Scientist: The target is an acylphosphatase from Bacillales, a small enzyme that hydrolyses acyl phosphates.

Its sequence: MVRKRIVVHGRVQGVGFRYHVYQQALRLGIHGWVKNLPDGTVEIDAEGPASRMEPFVEAVKKGSPASKVTHLDIRDAEPAGFQQFEIRY

The starting minibinder: MSEEEKKLKEALFQALLYLMALYRKNPDAEKEILRMVKFLKRIIKKYRKEGIISDSDYGDHKFMINAIEKDYDKRR

The two are predicted to dock like this:
């Protein structure tokens, strides 16, 4: 189990990006949450097996059709024991 | 935001998740899915106008709902 704290930069708010992240988390079995931040970025707190985390991060980088991901800030954290993936508002 | 408005926002979110799950697991339920799409389009416009959801929330919700609807238009 690994945990990543991710801040996503680009055209990523108001374009369905949180729903994209949510769908990818469900597909890959990643738990945690995704939230729009006041500065226009999207924050993700993601936890899961390392083998699932890698494709999840790649899916975040690809983004949704209407989004444009320009940069990810990623840091590791200790697992928190998330049991689901949620969209926070 | 009042406690009632927070409950409305949470109920909207649960309905949107239900729509996504229904579309993903049973896309052949087109009539029911499109009925939900029509209803939720009205609700997100109302909640944006009333300040219950933000512009960025509205945009995310609108994009997801429209993507489902557009997919059914393509299937014809």
């Amino acid at each position: 189990m690994v945990r990543k704290r991710i801040v996503v930069h680009g055209r990523v708010q108001g374009v369905g990006f949180r729903y994209h992240v949510y769908q990818q988390a469900l597909r890959l079995g990643i738990h945690g949450w995704v939230k729009n931040l006041p500065d226009g970025t999207v924050e993700i707190d993601a936890e899961g097996p390392a083998s699932r985390m890698e494709p999840f991060v790649e899916a975040v980088k690809k983004g949704s059709p209407a989004s444009k991901v320009t940069h990810l800030d990623i840091r590791d954290a200790e697992p928190a024991g998330f049991q689901q993936f949620e969209i926070r508002y | 935001m009042s406690e009632e408005e927070k409950k409305l926002k949470e109920a909207l979110f649960q309905a949107l998740l239900y729509l996504m799950a229904l579309y993903r697991k049973n896309p052949d339920a087109e009539k029911e899915i499109l009925r939900m799409v029509k209803f939720l389009k009205r609700i997100i416009k109302k909640y944006r106008k009333e300040g219950i959801i933000s512009d960025s929330d509205y945009g995310d919700h609108k994009f997801m709902i429209n993507a489902i609807e557009k997919d059914y238009d393509k299937r014809r």

Where do they meet?

Colleague: At the target's Gln13–Gly16 loop, the following helix carrying Arg18, Tyr19 and Tyr22, and nearby residues including Asn36, Ala66, Ile87 and Tyr89. Every structure and outcome here is computed, with no lab measurement behind it.

Scientist: Will D57Q, in binder helix 3, let it engage the target more strongly?

Colleague: No, far less strongly, by prediction. Binder Asp57 forms a salt bridge with target Arg18 and rests against target Tyr89. Neutral glutamine yields no reliable pose, so the charge probably matters. The start remains the parent.

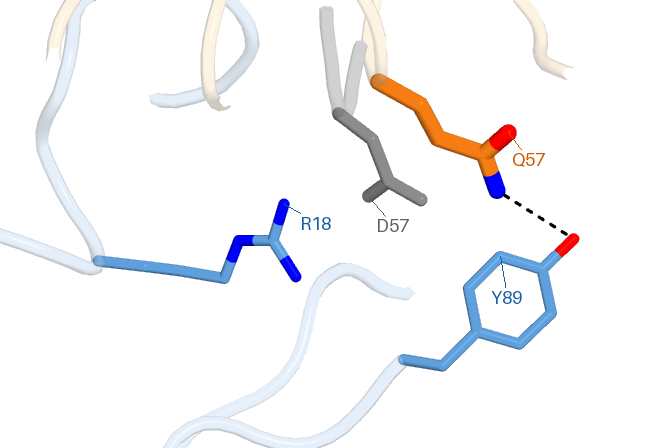
D57Q near target Arg18 and Tyr89, with the old side chain gray, the new one orange and target residues blue. The close-ups each come from a single predicted structure, whose polar contacts are dashed; some don't hold up in repeat predictions, and the text doesn't count them.

Scientist: Does H61L, one turn along, improve recognition?

Colleague: No, predicted recognition worsens sharply, so it is dropped. Binder His61 hydrogen-bonds to target Tyr19 and packs against it and Tyr89. Leucine cannot make that bond, which may be why no convincing complex emerges.

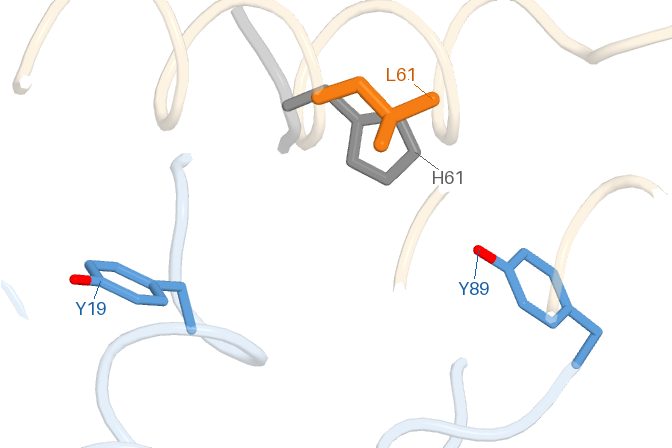
H61L beside target Tyr19 and Tyr89.

Scientist: Do L16Y and L17F, in helix 1, weaken binding?

Colleague: Yes, greatly, in the prediction, and neither stays. Binder Leu16 grazes target Tyr19, while binder Leu17 lies against target Tyr22. With two aromatic replacements the pose is uncertain. Crowding is plausible, but either edit could be responsible.

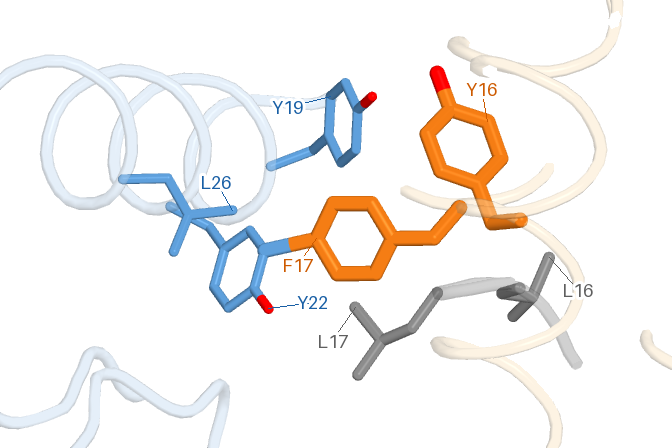
L16Y and L17F near target Tyr19, Tyr22 and Leu26.

Scientist: If a design with M20F, D60L and F63D were built, would it beat the parent?

Colleague: Probably not; it is predicted to fall far short. Binder Met20 packs against the target's helix, and binder Phe63 covers target Val15, Gly16 and Ala66. Binder Asp60 hydrogen-bonds to the target's Gly14–Gly16 backbone and Asn36, and pairs with its Arg18. The design has no dependable pose, perhaps because it puts a hydrocarbon in a polar site and a charge on a nonpolar patch.

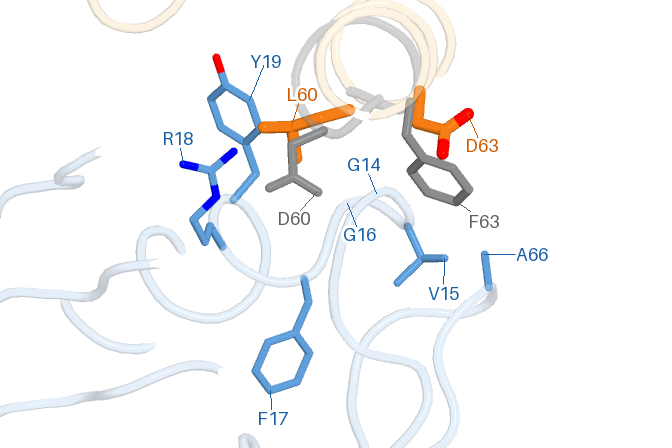
D60L and F63D by the target's Gly14–Tyr19 stretch and Ala66.

Scientist: Would K9R, in helix 1, bind less well than the parent?

Colleague: No, it is predicted to bind better, and becomes the parent. Lysine and arginine both lie against target Tyr89. Arginine's flat guanidinium group may suit the aromatic ring better.

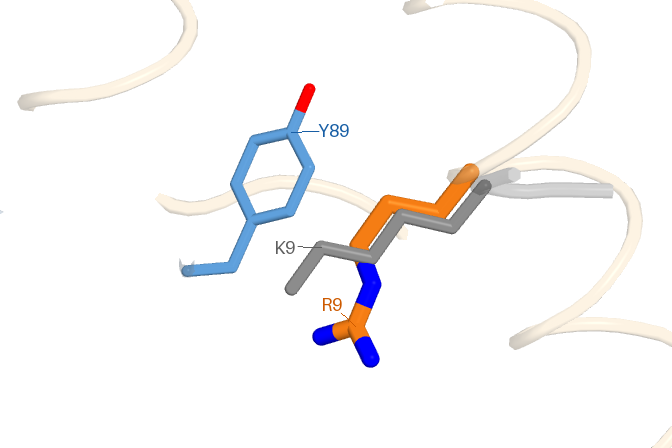
K9R beside target Tyr89.

Scientist: Will M64I, in helix 3, give stronger engagement?

Colleague: No, modelled engagement is weaker, so the parent stands. Both side chains touch target Tyr19, but the neighbours adjust. Binder Phe13 gains target Arg18 and binder Leu17 gains target Tyr19, while binder Met20 loses target Tyr22 and binder His61 stops packing on target Tyr19. That trade appears unfavorable here.

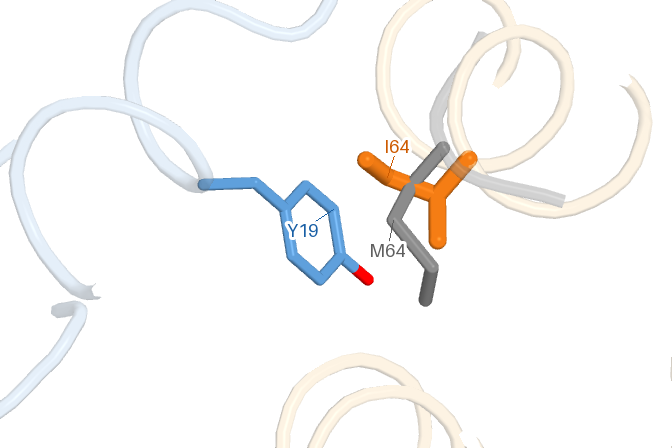
M64I beside target Tyr19.

Scientist: Does K46E, in helix 2, improve recognition?

Colleague: No, predicted recognition is essentially unaffected, and it isn't kept. Neither side chain contacts the target consistently, which probably explains why reversing the charge matters little, although binder His61 picks up packing on target Tyr89.

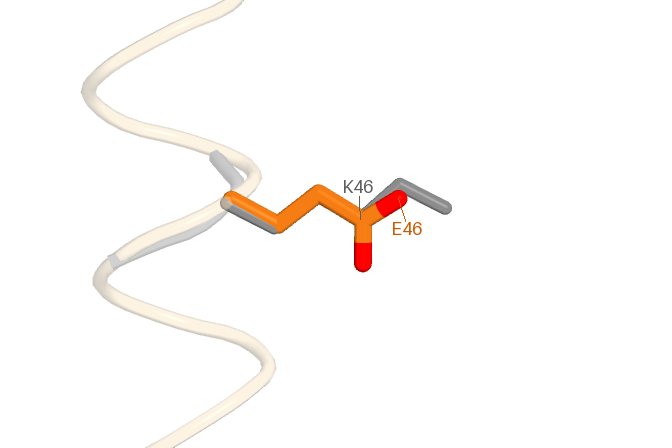
K46E, with no target residue close enough to draw.

Scientist: Do S56T and D60E, in helix 3, weaken binding?

Colleague: Yes, predicted binding drops steeply, and both are discarded. Binder Ser56 hydrogen-bonds to target Asn36, whereas threonine instead touches target Gln13. Binder Glu60 keeps the salt bridge to target Arg18, but its backbone partners become target Phe17 and Arg18, and its bond to target Asn36 disappears. The longer acid seems to sit out of register.

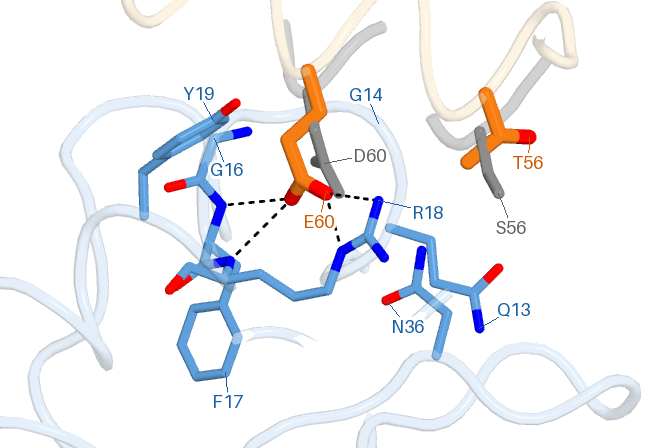
S56T and D60E near target Gln13, Gly14, Gly16–Tyr19 and Asn36.

Scientist: Would a design with D57S, G59A and D60M beat the parent?

Colleague: Probably not; it is computed to fall well behind, with no trustworthy pose. It enlarges binder Gly59, which skims the target loop, and removes both acids that pair with target Arg18. Losing those charges is a likely cause.

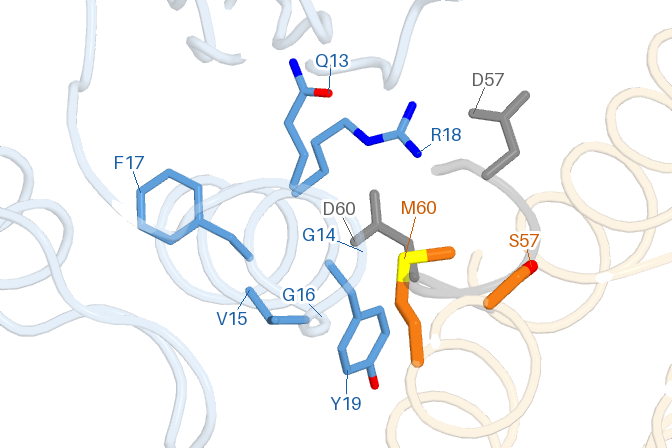
D57S and D60M by the target's Gln13–Tyr19 stretch.

Scientist: Would L16I together with M64I bind less well than the parent?

Colleague: No, much better, by prediction, making this the new parent. Binder Ile16 packs against target Tyr19, which leucine only brushed, and binder Ile64 keeps its contact there. Binder Leu17 gains target Tyr19 and Ile87, and binder Phe13 gains target Arg88, though binder Met20 loses target Tyr22. Since M64I alone hurt, L16I makes the difference in this background, perhaps by completing the packing around the tyrosine.

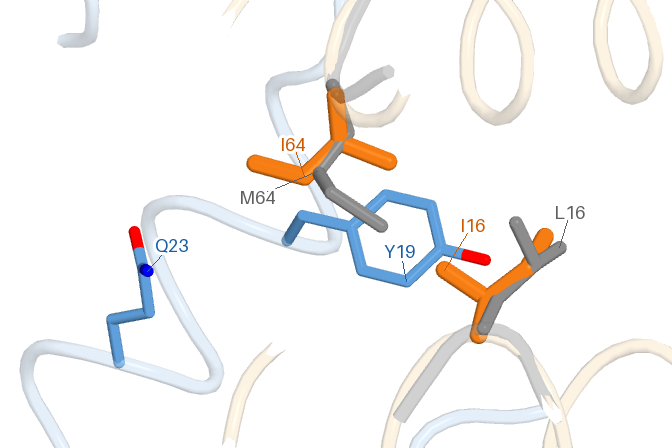
L16I and M64I near target Tyr19 and Gln23.

Scientist: Will F13L, Y18A and F63Y let the binder engage more strongly?

Colleague: Yes, the prediction is stronger, and all three enter the parent. Binder Leu13 keeps phenylalanine's contacts with target Tyr19, Ile87 and Tyr89, but not Arg88. Binder position 18 has no lasting target contact either way, and binder Tyr63 covers the same patch as before. Binder Leu17 and Ile53 lose target Ile87 and Tyr89, respectively. These contacts don't explain the gain, and no edit can be singled out.

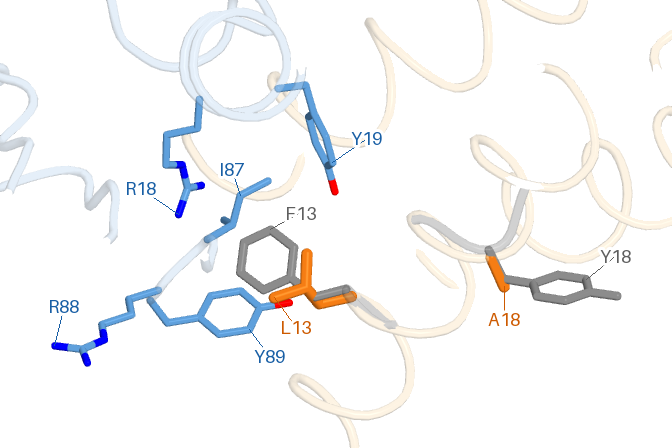
F13L and Y18A, with target Arg18, Tyr19 and Ile87–Tyr89.

Scientist: Do E10D and G59A improve recognition?

Colleague: No, modelled recognition is far worse, so the parent stays. Binder position 10, in helix 1, only grazes target Tyr89 with either acid. Binder Ala59 now presses on target Gly14, while binder Asp60 loses packing on target Gly16 and binder His61 loses a hydrogen bond to target Tyr89. The added methyl may push helix 3 outward, though it isn't tested alone.

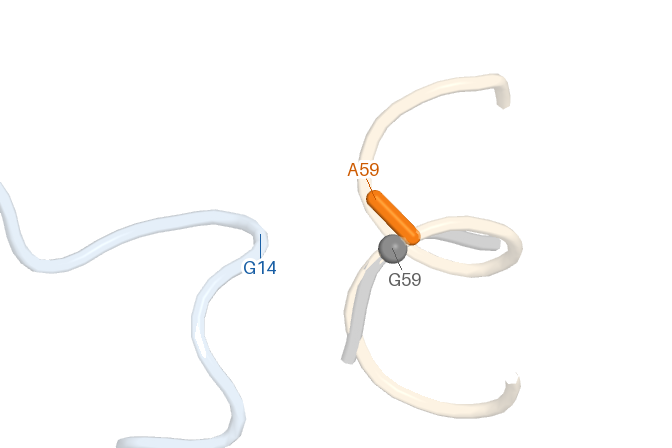
G59A beside target Gly14.

Scientist: Do L13F and L17T weaken binding?

Colleague: Yes, predicted binding suffers badly, and both are dropped. Binder Phe13 adds contact with target Arg18, and binder Thr17 still touches target Tyr19 and Tyr22. Yet binder Arg9 and His61 lose their hydrogen bonds to target Tyr89. Earlier parents accommodate phenylalanine here, so I suspect the smaller, polar threonine, or the combination.

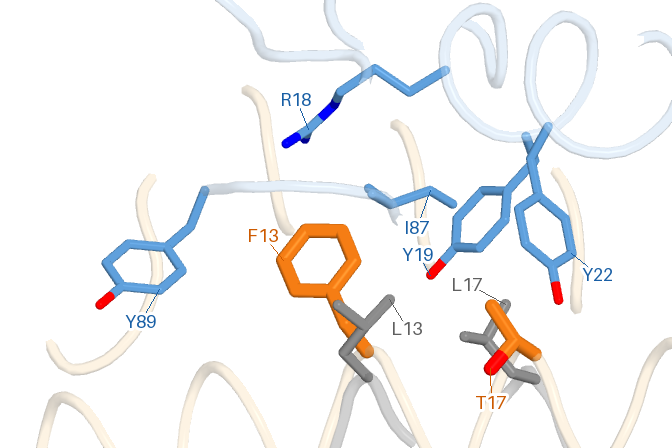
L13F and L17T among target Arg18, Tyr19, Tyr22, Ile87 and Tyr89.

Scientist: If D60S were built, would it beat the parent?

Colleague: Probably not; it is expected to trail by a long way. Of aspartate's contacts, serine keeps only packing on target Tyr19. It appears too short for the hydrogen-bond network and has no charge for target Arg18.

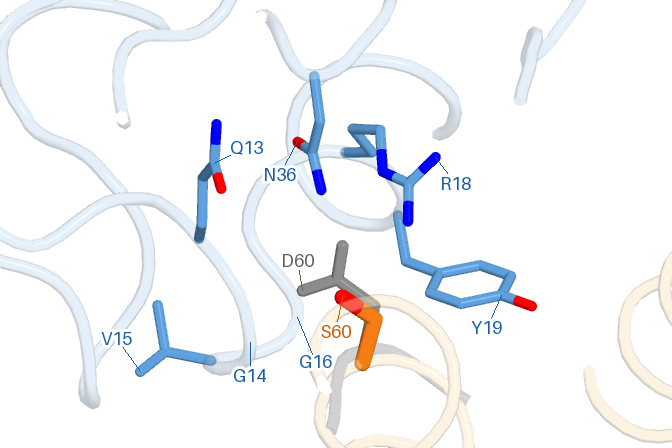
D60S near target Gln13–Gly16, Arg18, Tyr19 and Asn36.

Scientist: Would a design with R9M, L13Q and H61Y bind less well?

Colleague: Yes, far less well in the model, so none is kept. Binder Met9 loses arginine's hold on target Tyr89. Binder Gln13 and Tyr61 touch only that tyrosine, and histidine's hydrogen bonds to target Tyr19 and Tyr89 vanish. The pose shifts, taking binder Ile16 and Leu17 off target Tyr19. Together, the edits seem to undo the grip on both rings.

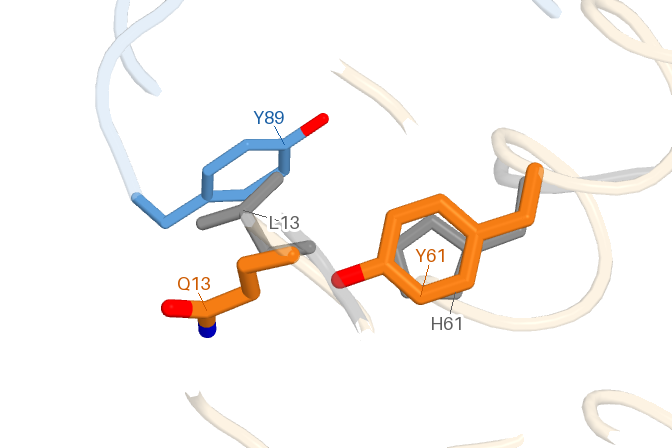
L13Q and H61Y near target Tyr89, with the old binder laid onto the new pose.

Scientist: Will D60L alone give stronger engagement?

Colleague: No, computed engagement is much weaker, with no credible pose, and the parent stands. Leucine resembles aspartate in shape, but presumably leaves the target's loop backbone and Arg18 without a polar partner.

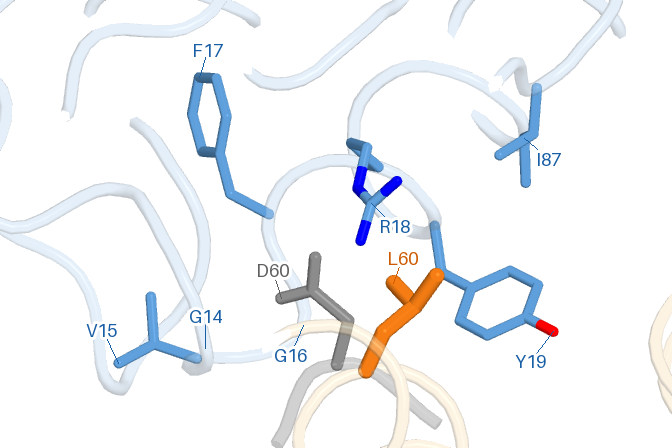
D60L by the target's Gly14–Tyr19 stretch and Ile87.

Scientist: Does D60E alone improve recognition?

Colleague: No, predicted recognition falls heavily, so aspartate stays. Glutamate retains the salt bridge to target Arg18, but again trades hydrogen bonds with the target's Gly14–Gly16 backbone and Asn36 for ones with its Phe17 and Arg18 backbone. Length evidently matters as well as charge.

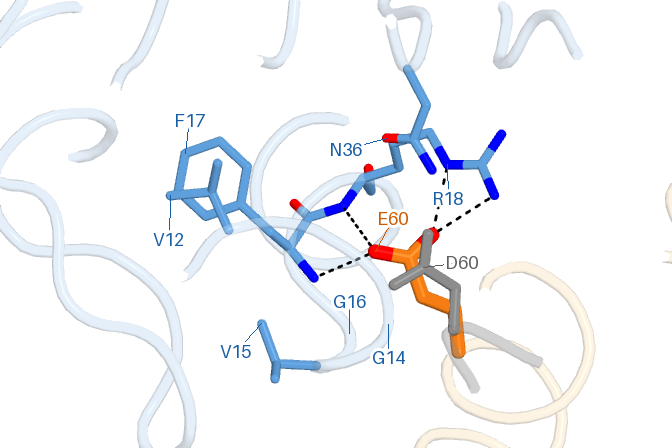
D60E near target Val12, Gly14–Arg18 and Asn36.

Scientist: Which design is best overall?

Colleague: The one carrying K9R, F13L, L16I, Y18A, F63Y and M64I. It has a confidently modelled interface and is predicted to bind far better than the start.

Its sequence: MSEEEKKLREALLQAILALMALYRKNPDAEKEILRMVKFLKRIIKKYRKEGIISDSDYGDHKYIINAIEKDYDKRR

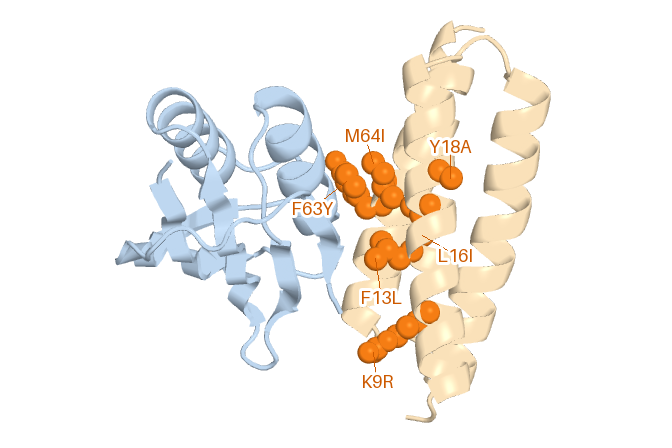
The final complex, with the target pale blue, the binder pale orange and side chains that differ from the start as orange spheres.

Scientist: So what does this target want from a binder?

Colleague: The predictions favor a precise polar anchor beside nonpolar packing. On the binder, Asp60 fits the target's loop backbone, Asp57 joins it at target Arg18, and His61 hydrogen-bonds to target Tyr19 and Tyr89.

Around target Tyr19, they favor aliphatic binder residues: Leu13, Leu17, Met20, and Ile16 paired with Ile64. Binder Arg9 suits target Tyr89, and an aromatic ring at binder position 63 covers target Val15, Gly16 and Ala66.

They disfavor neutralizing either anchoring aspartate, lengthening binder Asp60 or replacing binder His61. More tentatively, since these edits come only in combinations, avoid enlarging binder Gly59, putting aromatics at binder positions 16 and 17, or making 13 and 17 polar.